Interviewer: The target is a nucleotidyltransferase from Leptospira, possibly a single domain of it, and the binder is a 93-residue miniprotein.

Target sequence: MTFAQIQSALSAHKNEIIALGVEELYLFGSVLREENNLNSDVDILVKFRSGKKNFDNFMDLYFQLEEILNTKVDLLTEDSISDEFKNSIMAEVLHL

Starting binder: SEERRLTFFKIILYTVKAIKKIGVDKVSEKALAQVLNEFEKEYGLSATSIGNAVKFLLEYGTEEEKEDLKKRSEDYRDEESEKLVEKFKKLNQ

Computed backbone of the complex, before any changes:
């Protein structure tokens, strides 16, 4: 999938994603640089609203994204990565 | 699918139990990464996403939440977690 196709698919399902407690989703990595291929995972960083960051919401989001994108997703939260890594990808991310 | 969901939950539980039995400080990041990559190869699940979910349960998981996941997991067996304990011990050498 291209960056534009991923963005369109996620936007079409925005209400379902928000219902899982998502505040922000960010695309990053190879798909943002248009270096991905058909077998590449989609790298997604999620920020949950306060009180919504829990195991069930993370898991439900993961499987929802797999269904929406029909591919494997590398799903990370902001606090699972270093501040240095987060800052480097924030310069490259696309806000949904 | 529901089958992939149950497999994912089960693998996360086995991994969390194995890490807690060994001691969180005694499982290297390299050993954890290798185990997670093997799960990805075997089941097609994202090693990155599994690792993040494991960290959630280790850091924030209640015993009530873990017990609920165990009940939702199909064919949960304590021996599978013990196999991971042995694997982590070998990888930590």
């Amino acid at each position: 999938m291209t960056f534009a196709q991923i963005q369109s698919a996620l936007s079409a399902h925005k209400n379902e994603i928000i219902a899982l407690g998502v505040e922000e989703l960010y695309l990053f990595g190879s798909v943002l640089r248009e270096e991905n291929n058909l077998n590449s995972d989609v790298d997604i960083l999620v920020k949950f609203r306060s009180g919504k960051k829990n195991f069930d919401n993370f898991m439900d989001l993961y499987f929802q994204l797999e269904e929406i994108l029909n591919t494997k997703v590398d799903l990370l939260t902001e606090d699972s990565i270093s501040d240095e890594f987060k800052n480097s990808i924030m310069a490259e991310v696309l806000h949904l | 699918s529901e089958e992939r969901r149950l497999t994912f939950f089960k693998i996360i539980l086995y991994t969390v139990k194995a890490i807690k039995k060994i001691g969180v400080d005694k499982v290297s990041e390299k050993a954890l990464a290798q185990v997670l990559n093997e799960f990805e190869k075997e089941y097609g699940l994202s090693a990155t996403s599994i690792g993040n979910a494991v960290k959630f349960l280790l850091e924030y998981g209640t015993e009530e939440e873990k017990e609920d996941l165990k009940k939702r997991s199909e064919d949960y067996r304590d021996e599978e977690s013990e196999k991971l304990v042995e694997k982590f011990k070998k990888l930590n050498q």

Where do they meet?

Designer: At a hydrophobic helical patch formed by the target's F55, F58, M59, Y62 and F63, and along its neighboring strand, V73 to T77. All structures and outcomes here are computed predictions, not measurements. Each design mutates the template, meaning the best binder so far.

Interviewer: Does E65T, in helix 4, compromise recognition of the target?

Designer: Yes, predicted recognition suffers. The glutamate only grazes the target's F55, and the mutant cannot be placed reliably, so the contacts don't explain the drop.

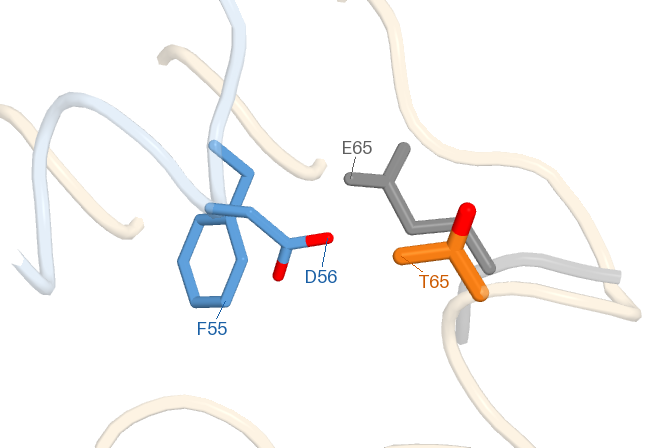
E65T beside target F55 and D56, with the old side chain gray, the new one orange and target residues blue. Each close-up shows one of several predicted models, with close polar atoms joined by dashes; the text follows the consensus of the predictions, so the two can differ.

Interviewer: Is S49K with L57G, both in helix 3, an improvement or a regression?

Designer: A predicted regression, with no trustworthy pose. In the template, S49 hydrogen-bonds to the backbone of target V73 and L75, while the binder's L57 rests against target F55. Lysine may crowd the strand and glycine removes a hydrophobic side chain, so either could be responsible.

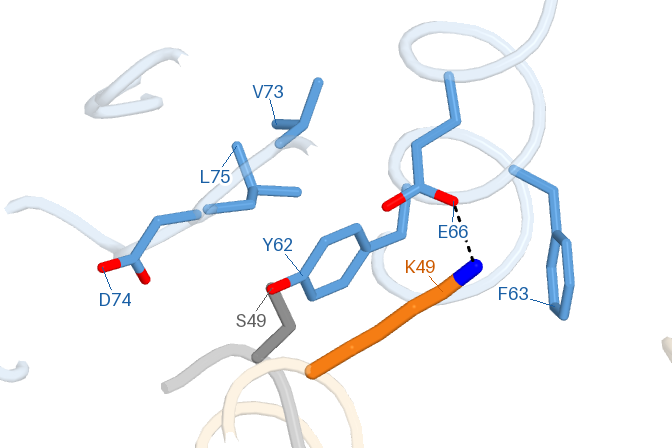
S49K with target Y62, V73 and L75.

Interviewer: Which way does T48V, in helix 3, shift affinity?

Designer: Upward, by prediction, and this becomes the template. Both side chains lie against the target's D74 and L76, and binder L45 now reaches target F63. Exchanging a hydroxyl for a methyl keeps the branched shape and probably suits the target's leucine better.

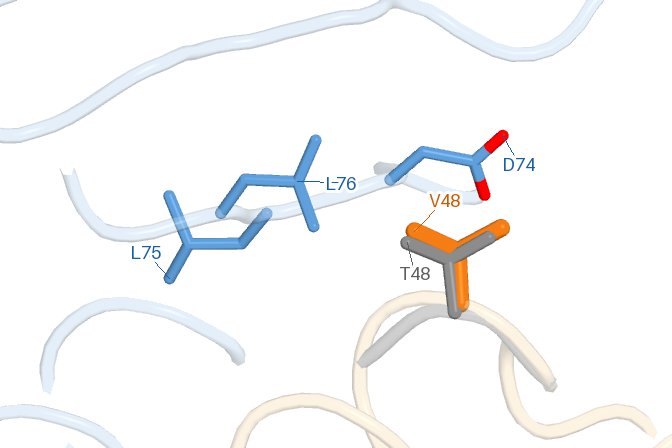
T48V with target D74, L75 and L76.

Interviewer: Does N52H in helix 3, with L69M in helix 4, compromise recognition?

Designer: No, predicted recognition is about the same, and the template stays. Histidine keeps contact with target F58 and L76 and a hydrogen bond to T77. It gives up bonds to the target's S80 and T77 backbone but adds packing against T77, which may compensate. Methionine touches target F55 as leucine does.

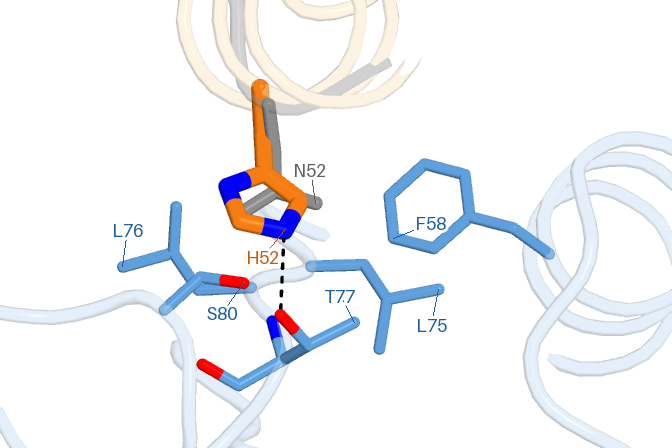
N52H with target F58, L76, T77 and S80.

Interviewer: Is E40W, in helix 2, a step forward or back?

Designer: Back, in predicted binding. The glutamate forms a salt bridge with target K72, despite sitting near the negatively charged D41. Tryptophan finds no lasting contact, which suggests the charge pair is worth keeping.

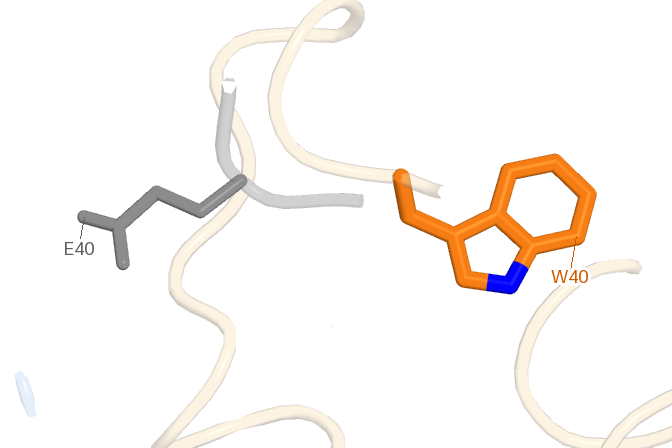
E40W, with the old binder laid onto the new pose and no target residue close enough to draw.

Interviewer: Where does I12T, in helix 1, send affinity?

Designer: Predicted affinity rises sharply, and I12T joins T48V in the template. Both isoleucine and threonine touch target F55, and binder E40 gains packing against target K72. A smaller, more polar residue might let the helices settle differently, but the contacts hardly explain so large a gain.

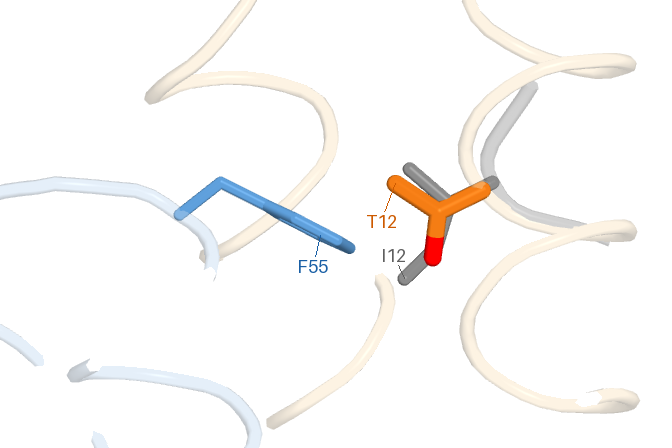
I12T beside target F55.

Interviewer: Does L69H harm recognition?

Designer: Yes, it is predicted to. Histidine still meets target F55, but it is more polar than leucine and probably a poorer partner for that ring. Binder Y60 also loses its packing against target D79.

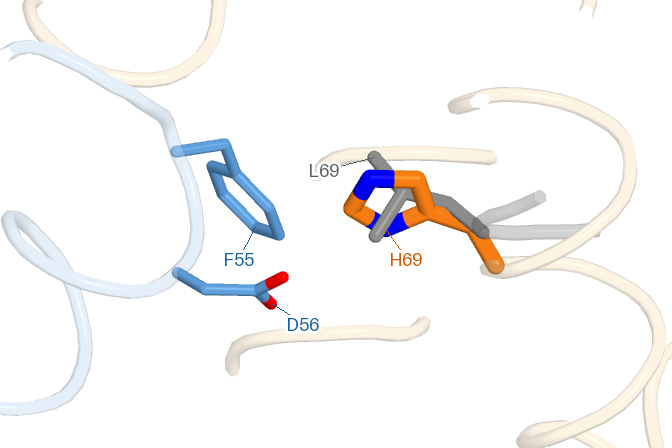
L69H with target F55 and D56.

Interviewer: Does S49V bind better or worse than the template?

Designer: Far worse, as modelled. Valine touches the target's F58, Y62, D74 and L75, but has no hydroxyl to bond with the strand backbone. Binder S46 loses its bond to target V73 too. Extra packing apparently cannot replace those hydrogen bonds.

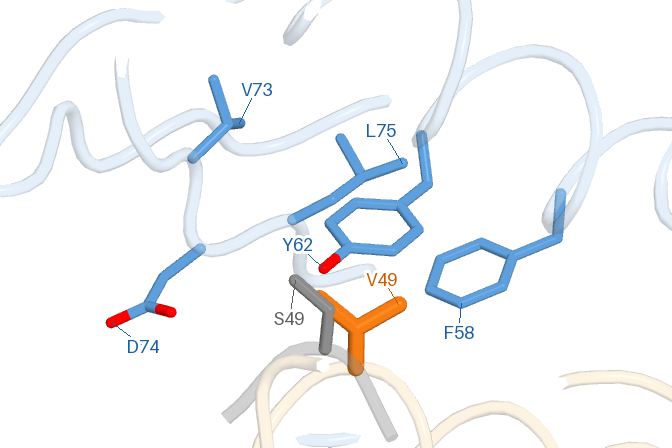
S49V with target F58, Y62 and V73 to L75.

Interviewer: In which direction does F9I in helix 1, together with S49G, move affinity?

Designer: Steeply downward, by prediction. Position 9 trades target F55 for M59, while glycine loses the strand bonds and only brushes target Y62. Removing serine is a plausible cause, though this design cannot separate the mutations.

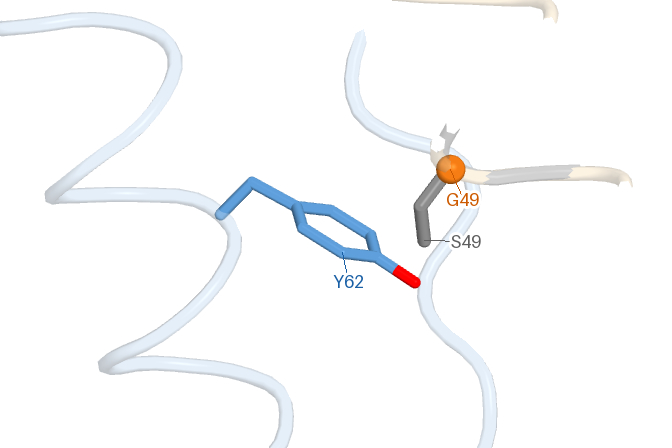
S49G near target Y62, with the old binder laid onto the new pose.

Interviewer: Does F8V, in helix 1, compromise recognition?

Designer: Yes, the predicted loss is large. Phenylalanine spans the target's F55, M59, Y62 and F63, whereas valine reaches only M59 and F63. Binder R4 and L45 also lose hold of target F63. The broad ring seems to anchor the helix across the patch.

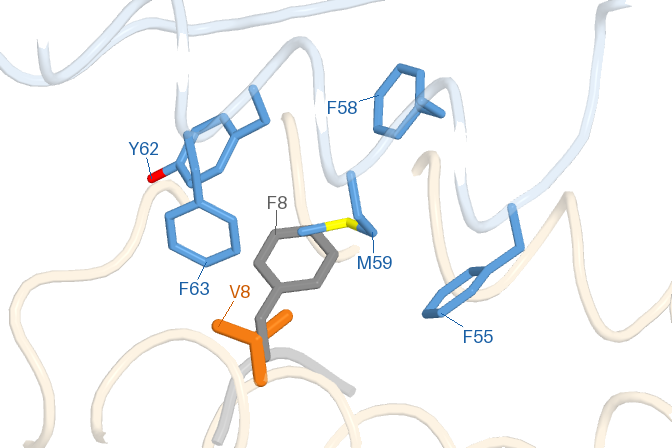
F8V with target F55, M59, Y62 and F63.

Interviewer: Is S46Y, in the loop before helix 3, an improvement or a regression?

Designer: A major predicted regression. The serine residue hydrogen-bonds to the target's Y62, D74 and V73 backbone. Tyrosine gives these up and bonds to target D41 instead, and binder V48 loses target L76. The ring is probably too long for serine's place beside the strand.

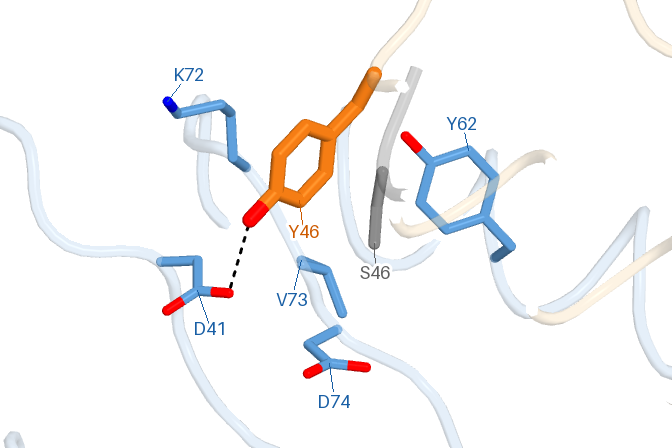
S46Y with target D41, Y62 and K72 to D74.

Interviewer: Which way does S49W shift affinity?

Designer: Expected affinity falls a long way. Tryptophan contacts the target's F58, M59, Y62 and L75, but serine's backbone bonds disappear and binder F8 loses target Y62. The bulky ring may disturb its neighbors' packing while making its own.

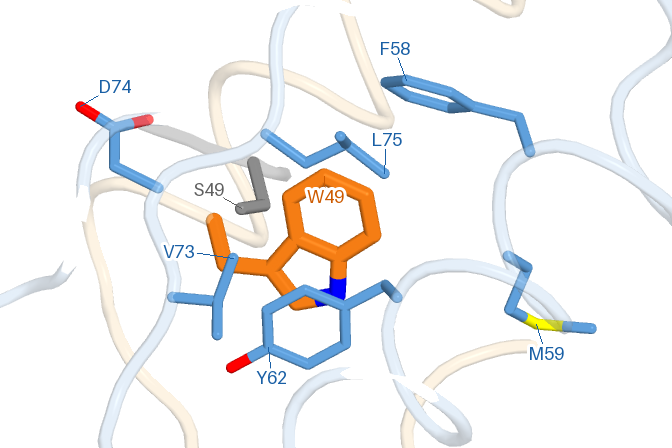
S49W with target F58, M59, Y62 and L75.

Interviewer: Do N52Y and A53F, together in helix 3, impair recognition?

Designer: Yes, severely, in the prediction. Tyrosine merely touches target S80, giving up asparagine's hydrogen bonds to T77 and S80 and its packing against F58 and L76. Phenylalanine adds target N54 to alanine's contacts with F55 and F58. The combined bulk may displace the helix, but neither mutation is tested alone.

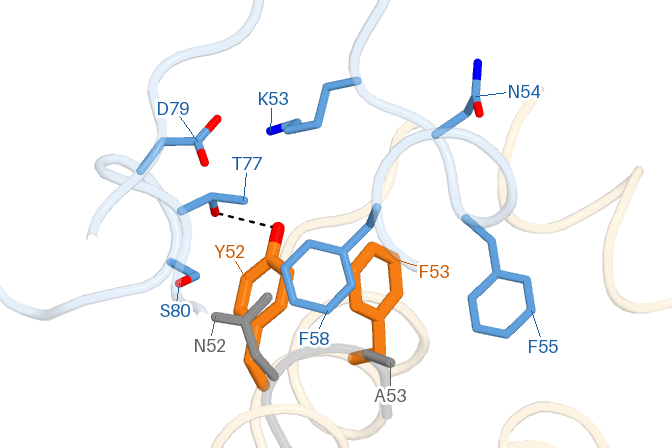
N52Y and A53F with target N54, F55, F58, T77 and S80.

Interviewer: Is the loop mutation G44A, with R72P in helix 4, a gain or a loss?

Designer: A loss in predicted binding. Position 44 makes only glancing contact either way. Proline removes arginine's salt bridge to target D56 and may distort the helix, where binder L69 loses target F55. Alanine could also strain the loop, so the cause remains open.

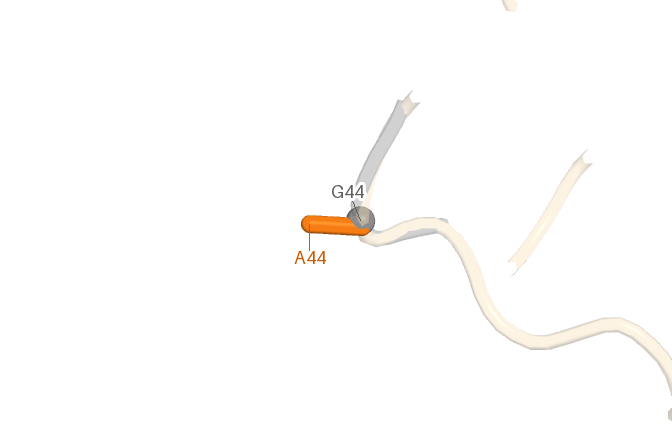
G44A, with no target residue close enough to draw.

Interviewer: What does S49L do to affinity?

Designer: It is predicted to drop greatly. Leucine lies against target F58 and Y62 but cannot hydrogen-bond to the strand. As with the other replacements here, the likely problem is losing a small side chain with a well-placed hydroxyl.

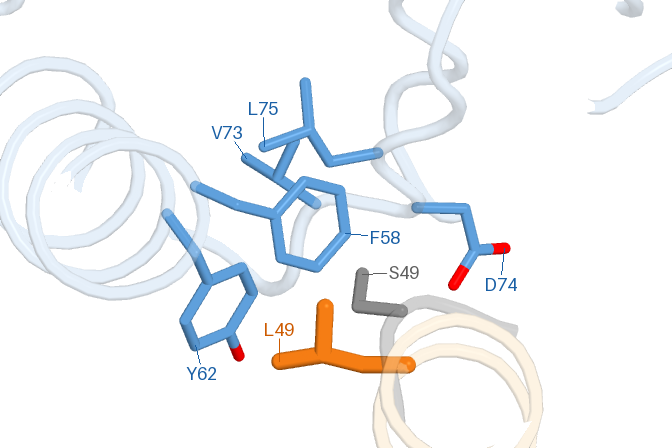
S49L with target F58, Y62 and V73 to L75.

Interviewer: Does V48N with L57Y compromise recognition?

Designer: Yes, modelled recognition weakens. Asparagine gains a hydrogen bond to target D74 but loses L76, while tyrosine keeps leucine's contact with target F55. Binder S49 also loses its bond to target V73. Either mutation may contribute, and the new bond apparently doesn't cover the losses.

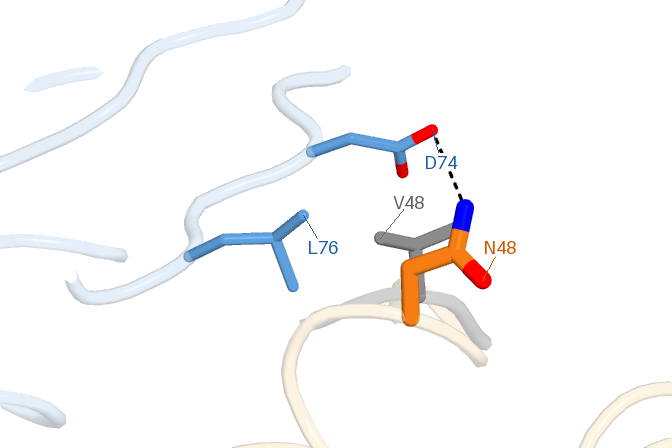
V48N with target D74 and L76.

Interviewer: Is F8V combined with F9Y an improvement or a regression?

Designer: A large regression in predicted binding. Valine again loses target F55 and Y62. Tyrosine keeps position 9 against target F55 and adds M59, but a ring next door does not appear to substitute for the binder's F8.

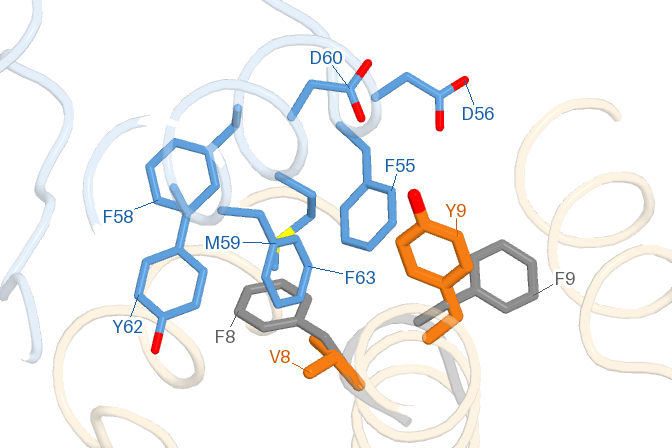
F8V and F9Y with target F55, M59, Y62 and F63.

Interviewer: In which direction does F9I, with F56I in helix 3, shift affinity?

Designer: Upward, by prediction, and both enter the template. Binder I9 keeps target F55 and adds M59. Position 56 keeps target N54 and exchanges K53 for F58, while binder Y60 gains a hydrogen bond to target K53. The isoleucines may fit the hydrophobic patch better, though neither can be credited alone. This also suggests that S49G is the main liability in the earlier F9I pairing.

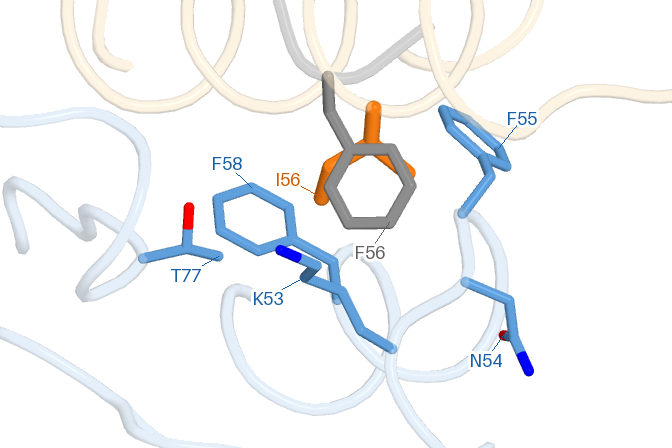
F56I with target K53, N54 and F58.

Interviewer: Which design comes out best overall?

Designer: The one carrying F9I, I12T, T48V and F56I. It is predicted to bind far better than the start, and its interface is modelled with confidence.

Final binder: SEERRLTFIKITLYTVKAIKKIGVDKVSEKALAQVLNEFEKEYGLSAVSIGNAVKILLEYGTEEEKEDLKKRSEDYRDEESEKLVEKFKKLNQ

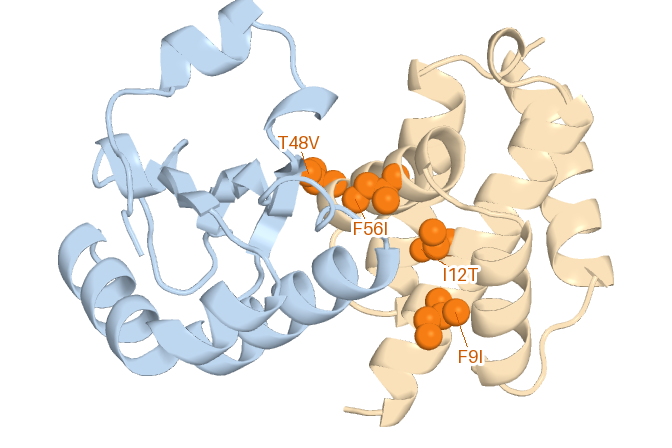
The final complex, with the target pale blue, the binder pale orange and side chains that differ from the start as orange spheres.

Interviewer: So what does this target want from a binder?

Designer: The predictions favor hydrogen bonds to its strand and well-fitted packing on its helical patch. On the binder, that means small serines at 46 and 49 for the strand, and a broad phenylalanine at 8 for the patch. Around them, they favor threonine at 12, valine at 48, isoleucines at 9 and 56 as a pair, and a nonpolar side chain at 69. Binder N52 supplies further hydrogen bonds, with histidine tolerated alongside L69M, and binder E40 and R72 pair with target K72 and D56, respectively.

They disfavor shrinking the binder's F8, putting large rings at both 52 and 53, or giving up those salt bridges. Most consistently, they argue against trading the serines' hydrogen bonds for more hydrophobic contact.